# Side-chain swaps in a minibinder against SigE

The target is SigE from Actinomycetota, an extracytoplasmic function (ECF) sigma factor that directs RNA polymerase to particular promoters. Its binding site consists mainly of helices, with a short stretch of loop, and combines nonpolar, acidic and basic side chains.

Target sequence: MPNRDDAWFAELVRAHGGPVFRYVVRRAARDDAEDLTADVLTIAWRRRDDIPAGAELPWLYRTAGFVIANHRRKGRPTPIGEVPDAVEDEDSGPESIVIADEEVREVLAVLTPRDRRILLLHAWEGLDGEALAVVLGISRGGADAALSRARSRLRAAWSARLSV

Starting binder, a three-helix design of 78 residues: GVEELEENLKRRIAGHKNPDDRYFTYNILYIVVVEALEVQIEKTEDEEKRERYKKMKEKLKEEIEEKLKELKEEIEKQ

This is the structural model for those sequences.
């Protein structure tokens, strides 16, 4: 497909480089953030024909999740041709994620890794609906239900803490 | 109840200087307060009280959405 050339990629980077960098800096060490973001964008160039039109940013977020997880395990980038369709590593705990408010950090820490990841994707990246489904690798209905449950559990956990 | 939860959370947000931290914290508060109001709406049998809670939820959603927009613009300028 000749229409995903250098100009297309330059526009992808201009449009989404900032959001991807913010995604990375929220979840990894600041000193690693530029290199990890570059790794994500390198994968995007190599896999450009596989990126769904209209879903570029969710695809980039999903890729960033794998790049970060791989970096933490081995310190190596995700292989260019091996972007997984699903996330095997649910999430690192809140200890590896920078959340400035102590009470928010503590409440999120009592939730399951899955609920916590969904809430972070929603609250930081603004994801819901189809975009969230793409990042999670599940159906739209599955994503809607998972977010609804995670939101309800967050409220319950927060209320229980305030009652004490 | 819900009013106490909202006030506690707003006080906590005021302690954060970084716009990105405030943005995230407001989003979490938005979830917590809105879900708490939805529980109250479901529990309340008095139709007049139920409508007051619905109105409070919608007004709060507007306030938080306006603040989130401000913070997002602030973040993007950095």
């Amino acid at each position: 497909m000749p229409n995903r050339d250098d100009a297309w990629f330059a526009e992808l980077v201009r449009a989404h480089g900032g959001p991807v960098f913010r995604y990375v800096v929220r979840r990894a060490a600041r000193d690693d953030a530029e290199d990890l973001t570059a790794d994500v964008l390198t994968i995007a160039w190599r896999r450009r024909d596989d990126i769904p039109a209209g879903a570029e940013l969710p695809w980039l977020y999903r890729t960033a999740g794998f790049v970060i997880a791989n970096h933490r395990r081995k310190g190596r980038p995700t292989p260019i041709g091996e972007v997984p369709d699903a996330v095997e590593d649910e999430d690192s705990g809140p200890e590896s994620i920078v959340i400035a408010d102590e009470e928010v950090r503590e409440v999120l820490a009592v939730l399951t890794p899955r609920d916590r990841r969904i809430l972070l994707l929603h609250a930081w990246e603004g994801l819901d609906g189809e975009a969230l489904a793409v990042v999670l690798g599940i159906s739209r209905g599955g994503a809607d239900a998972a977010l609804s449950r995670a939101r309800s559990r967050l409220r319950a956990a927060w209320s229980a803490r305030l009652s004490v | 109840g819900v009013e106490e939860l909202e006030e506690n959370l707003k006080r906590r947000i005021a302690g954060h200087k970084n716009p990105d931290d405030r943005y995230f914290t407001y989003n979490i508060l938005y979830i917590v307060v809105v879900e708490a109001l939805e529980v109250q709406i479901e529990k309340t049998e008095d139709e007049e009280k139920r409508e007051r809670y619905k109105k409070m939820k919608e007004k709060l959603k507007e306030e938080i959405e306006e603040k989130l927009k401000e913070l997002k613009e602030e973040i993007e300028k950095q």

All complexes are modeled and all binding outcomes predicted from them; neither is measured. Each variant is made from the running best, initially the starting binder, and compared with it.

## 1. Phenylalanine 24 to valine

The phenylalanine 24 to valine variant is built from the starting design and is predicted to be the weaker binder. Phe24, on the binder's second helix, lies against target Ile99, Val104, Leu108, Leu120, Ala123 and Trp124. With valine, the binder has no reliable placement. The smaller side chain probably cannot fill this nonpolar pocket, and Phe24 stays.

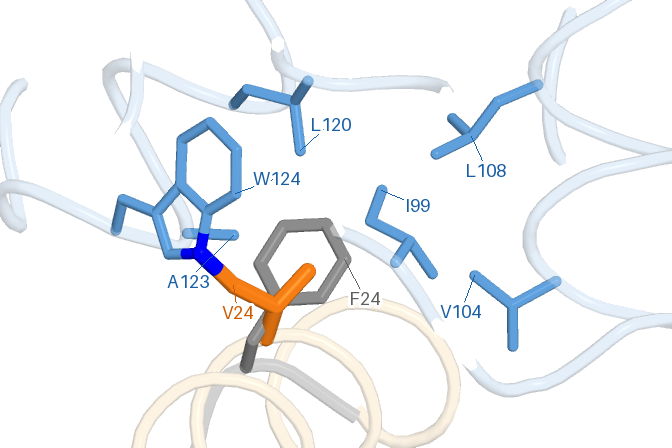
Phenylalanine 24 to valine, with the old side chain gray, the new one orange, and target Ile99, Val104, Leu108, Leu120, Ala123 and Trp124 blue. In every panel, a dashed line is a polar contact in that particular model; the text counts only contacts that most of the models share.

## 2. Aspartate 21 to alanine and asparagine 27 to valine

With aspartate 21 to alanine and asparagine 27 to valine, predicted binding drops. On the binder's second helix, Asp21 touches target Ala100, while Asn27 rests against target Ala123 and hydrogen-bonds to its backbone. Valine's side chain cannot make that bond, but the variant's position is uncertain and the two effects cannot be separated. Neither swap is kept.

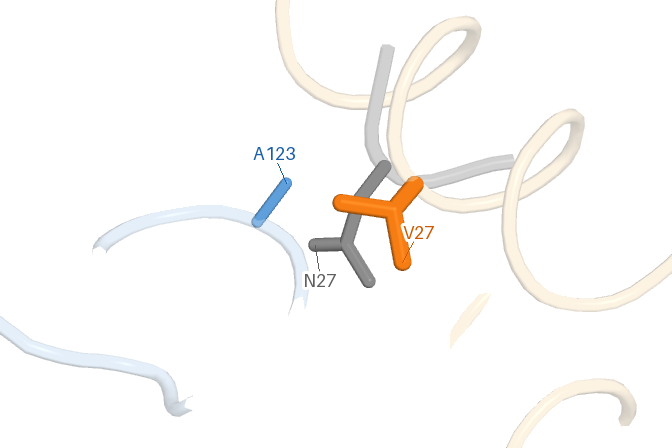
Asparagine 27 to valine, beside target Ala123.

## 3. Alanine 36 to glutamate

The binder is altered by swapping alanine 36 to glutamate, and its predicted grip tightens greatly. Ala36, on the binder's second helix, already touches target Arg155. Glutamate keeps that contact and adds a salt bridge to the arginine, the likely source of the gain. Binder Thr25 also comes to rest against target Asp101. This variant becomes the running best.

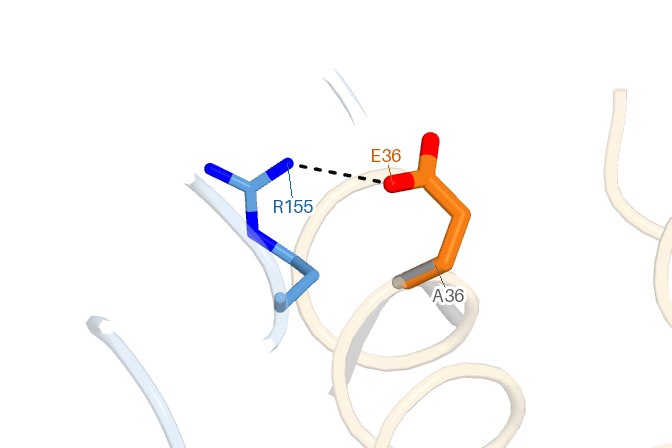
Alanine 36 to glutamate, beside target Arg155.

## 4. Histidine 16 to serine

Built from the running best, the histidine 16 to serine variant is predicted to bind about equally well. His16, in the loop after the binder's first helix, touches target Ala100 and Asp101 and hydrogen-bonds to the latter. Serine makes no lasting contact, and binder Tyr23 and Thr25 part from target Trp124 and Asp101, respectively. These contacts appear dispensable here, but the swap brings no gain and His16 stays.

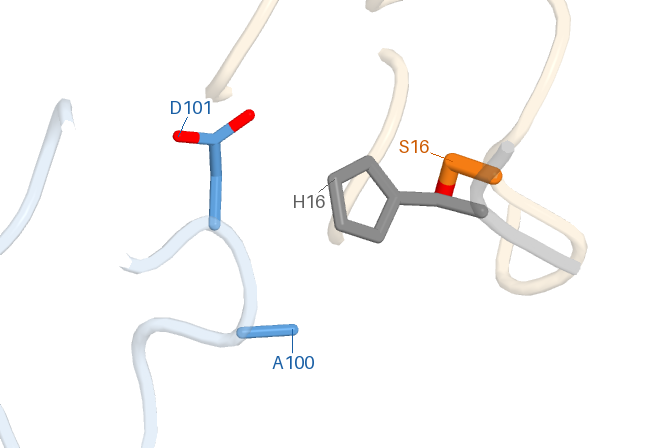
Histidine 16 to serine, near target Ala100 and Asp101.

## 5. Asparagine 27 to isoleucine

On swapping asparagine 27 to isoleucine, modeled binding falls sharply. Isoleucine has no side-chain amide to hydrogen-bond with the backbone of target Ala123, and no dependable bound arrangement emerges. Like the earlier variant containing valine here, this suggests that the target backbone needs a polar partner. The binder keeps Asn27.

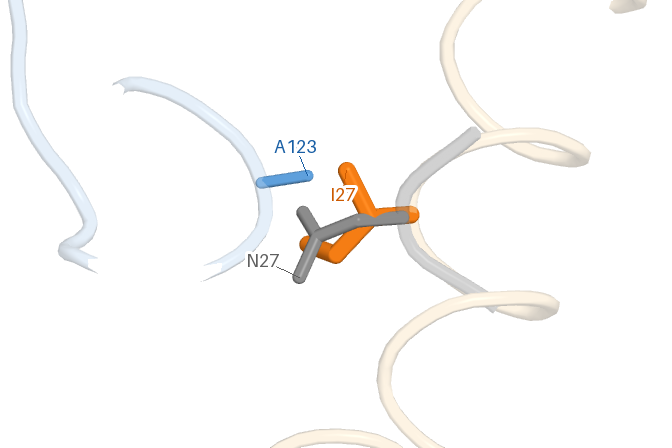
Asparagine 27 to isoleucine, beside target Ala123.

## 6. Phenylalanine 24 to tyrosine

Changing phenylalanine 24 to tyrosine greatly loosens the binder's predicted grip. In the running best, Phe24 nestles among target Ile99, Leu108, Leu120, Ala123 and Trp124, whereas the variant cannot be placed with confidence. Tyrosine adds only a hydroxyl, which may crowd the pocket or be costly to bury. Together with the valine result, this implies a need for a close nonpolar fit, and Phe24 stays.

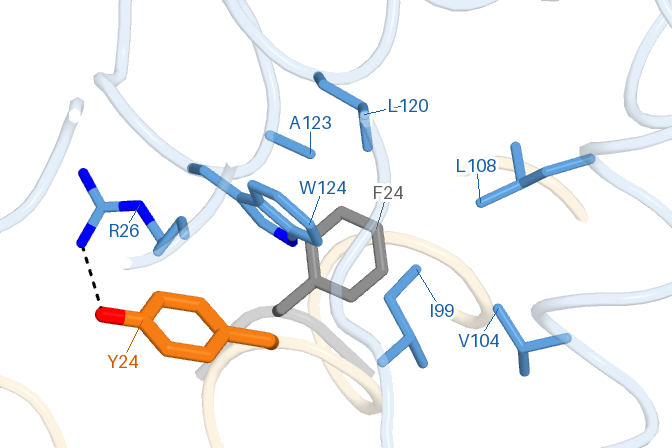
Phenylalanine 24 to tyrosine, among target residues including Ile99, Leu108, Leu120, Ala123 and Trp124.

## 7. Phenylalanine 24 to alanine and asparagine 27 to leucine

The variant combining phenylalanine 24 to alanine with asparagine 27 to leucine is predicted to be a far weaker binder. It lacks both the ring that fills the nonpolar pocket and the amide that bonds to target Ala123, and its binding mode is unresolved. Either loss could explain the drop, given the earlier single swaps. The running best is unchanged.

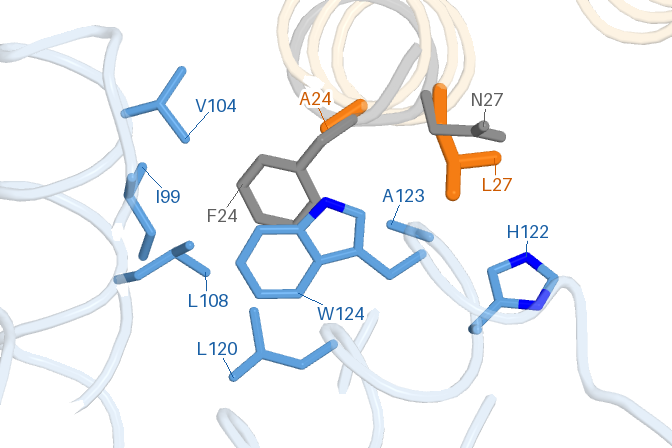
Phenylalanine 24 to alanine and asparagine 27 to leucine, overlaid on the earlier design's pose, near target Ile99, Leu120, His122, Ala123 and Trp124.

## 8. Arginine 12 to alanine

With arginine 12 to alanine, computed binding drops steeply. Arg12, on the binder's first helix, lies against target Asp101 and Glu103 and forms salt bridges with them. Alanine holds no stable contact, the binder shifts, and its Asp21, Tyr23 and Phe24 separate from target Ala100, Trp124 and Ile99, respectively. The swap removes bulk as well as charge, so alanine may simply be too short to brace this helix on the target. It is not kept.

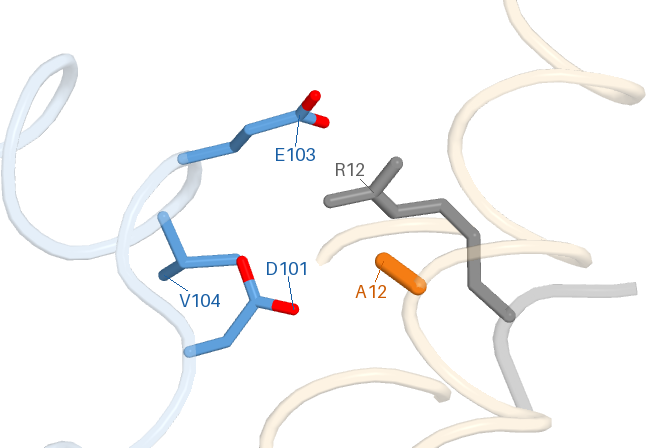
Arginine 12 to alanine, near target Asp101, Glu103 and Val104.

## 9. Glycine 15 to arginine

The binder is altered by swapping glycine 15 to arginine, which tightens its predicted grip. Gly15, at the end of the binder's first helix, makes no persistent contact, whereas arginine reaches target Asp101 and forms a salt bridge. A long, positive side chain appears well suited to this acidic spot on the target loop. Arg15 joins Glu36 in the running best.

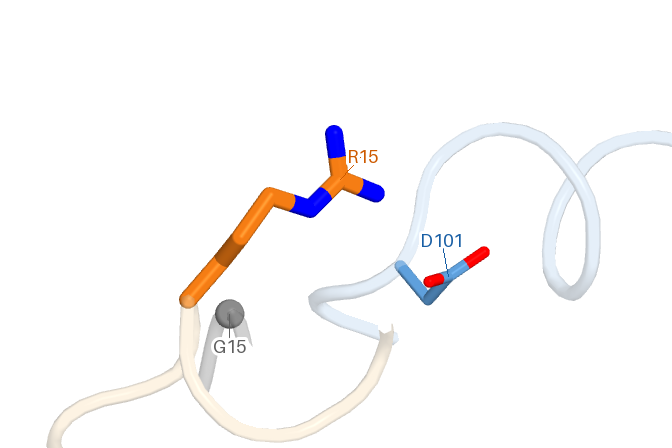
Glycine 15 to arginine, beside target Asp101.

## 10. Glutamate 35 to arginine

Made from the new running best, the glutamate 35 to arginine variant is predicted to bind much more weakly. Glu35, on the binder's second helix, touches target Arg151 and Arg155 and forms a salt bridge with Arg151. Arginine retains only the contact with Arg155 and probably meets repulsion from this basic patch.

Binder Glu36 no longer lies against target Arg155, and binder Asp20 and Tyr23 lose interactions with target Trp124, although binder Phe24 gains contact with target Val104. Glu35 stays.

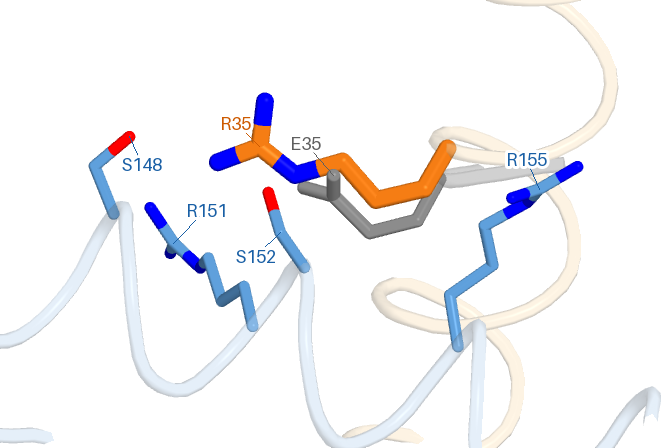
Glutamate 35 to arginine, near target Ser148, Arg151, Ser152 and Arg155.

## 11. Threonine 25 to histidine

On swapping threonine 25 to histidine, predicted binding declines. Thr25, on the binder's second helix, rests against target Asp101, while histidine only grazes target Val98, Asp101 and Val104. Binder Leu9 gains contact with target Trp158, but binder His16 and Asp20 lose their hydrogen bonds to target Asp101 and Trp124, respectively. The rigid, polar ring may unsettle its neighbors, and the swap is dropped.

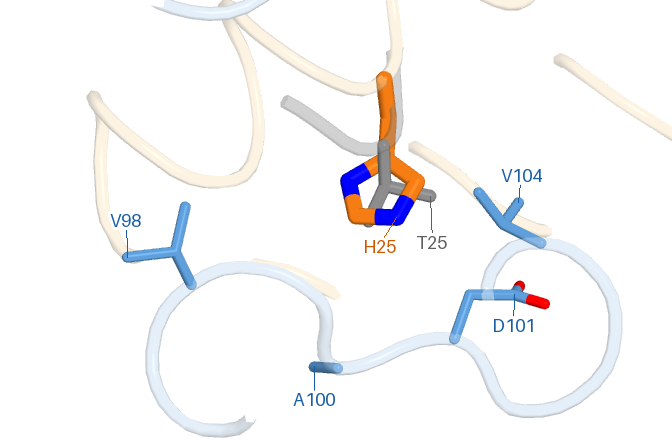
Threonine 25 to histidine, near target Val98, Ala100, Asp101 and Val104.

## 12. Isoleucine 75 to asparagine

Changing isoleucine 75 to asparagine leaves the predicted grip about as it was. Ile75, on the binder's third helix, leans on target Arg22, whereas asparagine just brushes target Arg26. Trading a nonpolar side chain for a polar one has little effect, suggesting that this contact contributes little. The running best retains Ile75.

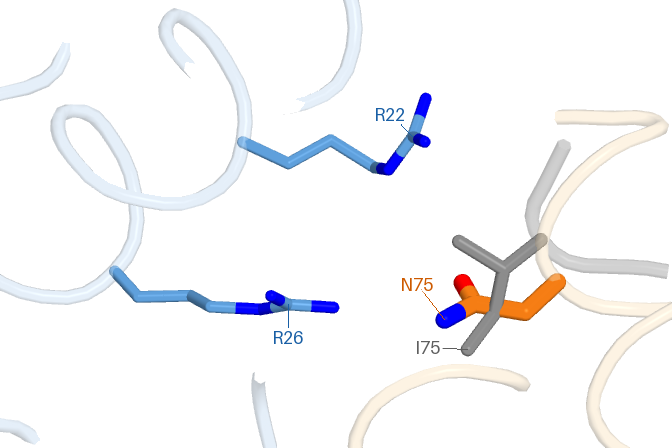
Isoleucine 75 to asparagine, near target Arg22 and Arg26.

## 13. Arginine 12 to isoleucine and threonine 25 to leucine

The variant carrying arginine 12 to isoleucine and threonine 25 to leucine is predicted to be the stronger binder. Binder position 12 gives up its salt bridges to target Asp101 and Glu103 and now sits against target Glu103 and Val104. Position 25 trades its contact with target Asp101 for a light touch on Val104.

On the binder's first helix, Leu5 gains contact with target Trp158, and Asn8 gains hydrogen bonds to target Glu103 and Trp158. Binder His16 and Asp21 leave target Ala100, and binder Asp20 loses a hydrogen bond to target Trp124.

Unlike alanine, isoleucine may be large enough to seat the helix, while binder Arg15 now supplies positive charge nearby. Neither swap is tested alone, so the gain belongs to the pair. Both enter the running best.

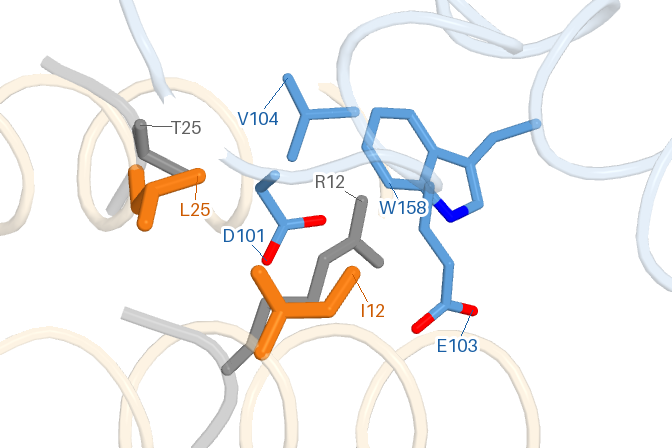
Arginine 12 to isoleucine and threonine 25 to leucine, with the old binder overlaid on the new pose, near target Asp101, Glu103, Val104 and Trp158.

## 14. Asparagine 8 to arginine

With asparagine 8 to arginine, modeled binding holds roughly steady. Binder Asn8 hydrogen-bonds to target Glu103 and Trp158, whereas arginine forms a salt bridge with Glu103; both side chains touch target Leu162. Binder Ile12 gains contact with target Asp101 and Trp158, and binder His16 with target Ala100, while binder Ile28 parts from target Trp158. Gains and losses seem to cancel, and Asn8 stays.

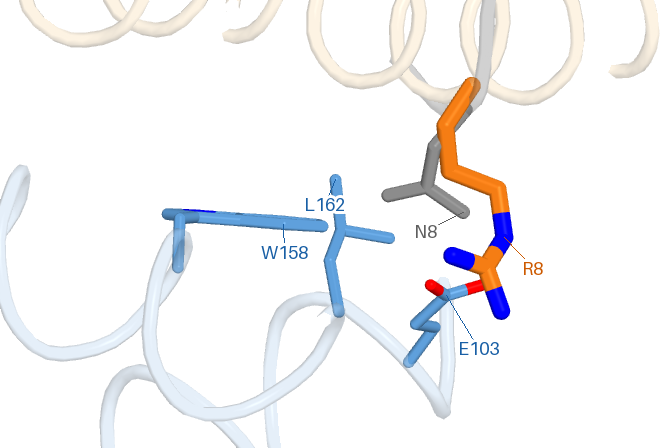
Asparagine 8 to arginine, near target Glu103, Trp158 and Leu162.

## 15. Aspartate 21 to arginine

The binder is altered by swapping aspartate 21 to arginine, and its predicted grip is essentially unchanged. In the running best, Asp21 only skims target Ile99 and Trp124, and arginine makes similarly faint contact with target Ala100. Such loose involvement probably explains why a charge reversal is tolerated. The swap is not carried forward.

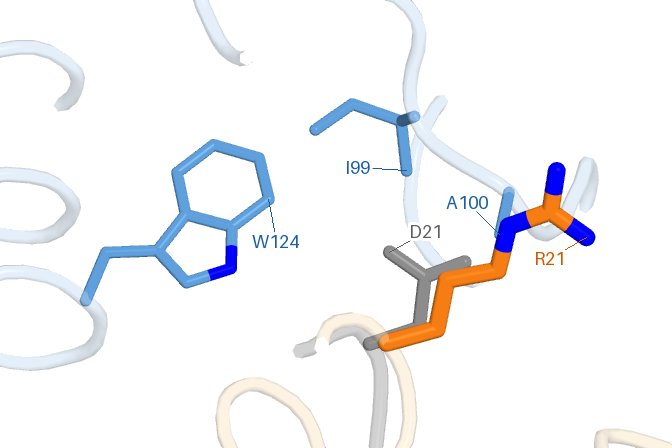
Aspartate 21 to arginine, near target Ile99, Ala100 and Trp124.

## The best design and what SigE favors

The overall best is variant 13, which has a confidently modeled interface and is predicted to bind far better than the start. It carries arginine 12 to isoleucine, glycine 15 to arginine, threonine 25 to leucine and alanine 36 to glutamate.

Final sequence: GVEELEENLKRIIARHKNPDDRYFLYNILYIVVVEELEVQIEKTEDEEKRERYKKMKEKLKEEIEEKLKELKEEIEKQ

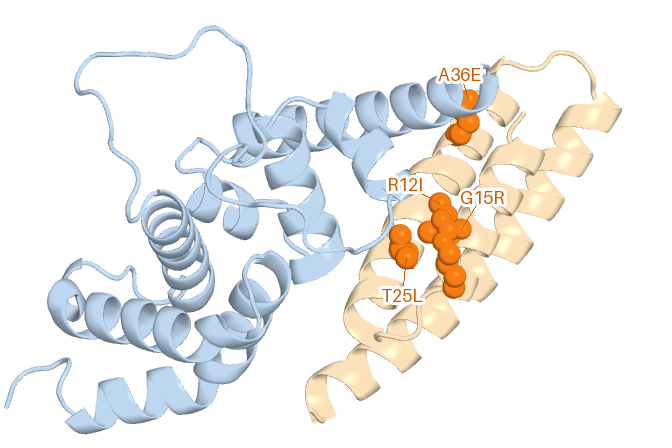
The final complex, with the target pale blue, the binder pale orange, and side chains that differ from the start shown as orange spheres.

On the binder's second helix, the predictions favor phenylalanine at position 24 for the nonpolar pocket and asparagine at 27 for the backbone of target Ala123. They also favor glutamates at 35 and 36, facing the basic patch of target Arg151 and Arg155. Binder Ile28, Ile31 and Val32 cover the surface around target Leu154 and Trp158, though no variant tests them.

On the first helix, the predictions favor arginine at 15, opposite target Asp101 and Glu103, and a substantial side chain at 12, where isoleucine paired with leucine at 25 does best. Binder positions 8, 16, 21 and 75 tolerate the single swaps tried, without clear gain.

The predictions argue against shrinking Phe24 or adding a hydroxyl to it, making position 27 nonpolar, placing positive charge at 35, trimming 12 to alanine, or putting histidine at 25.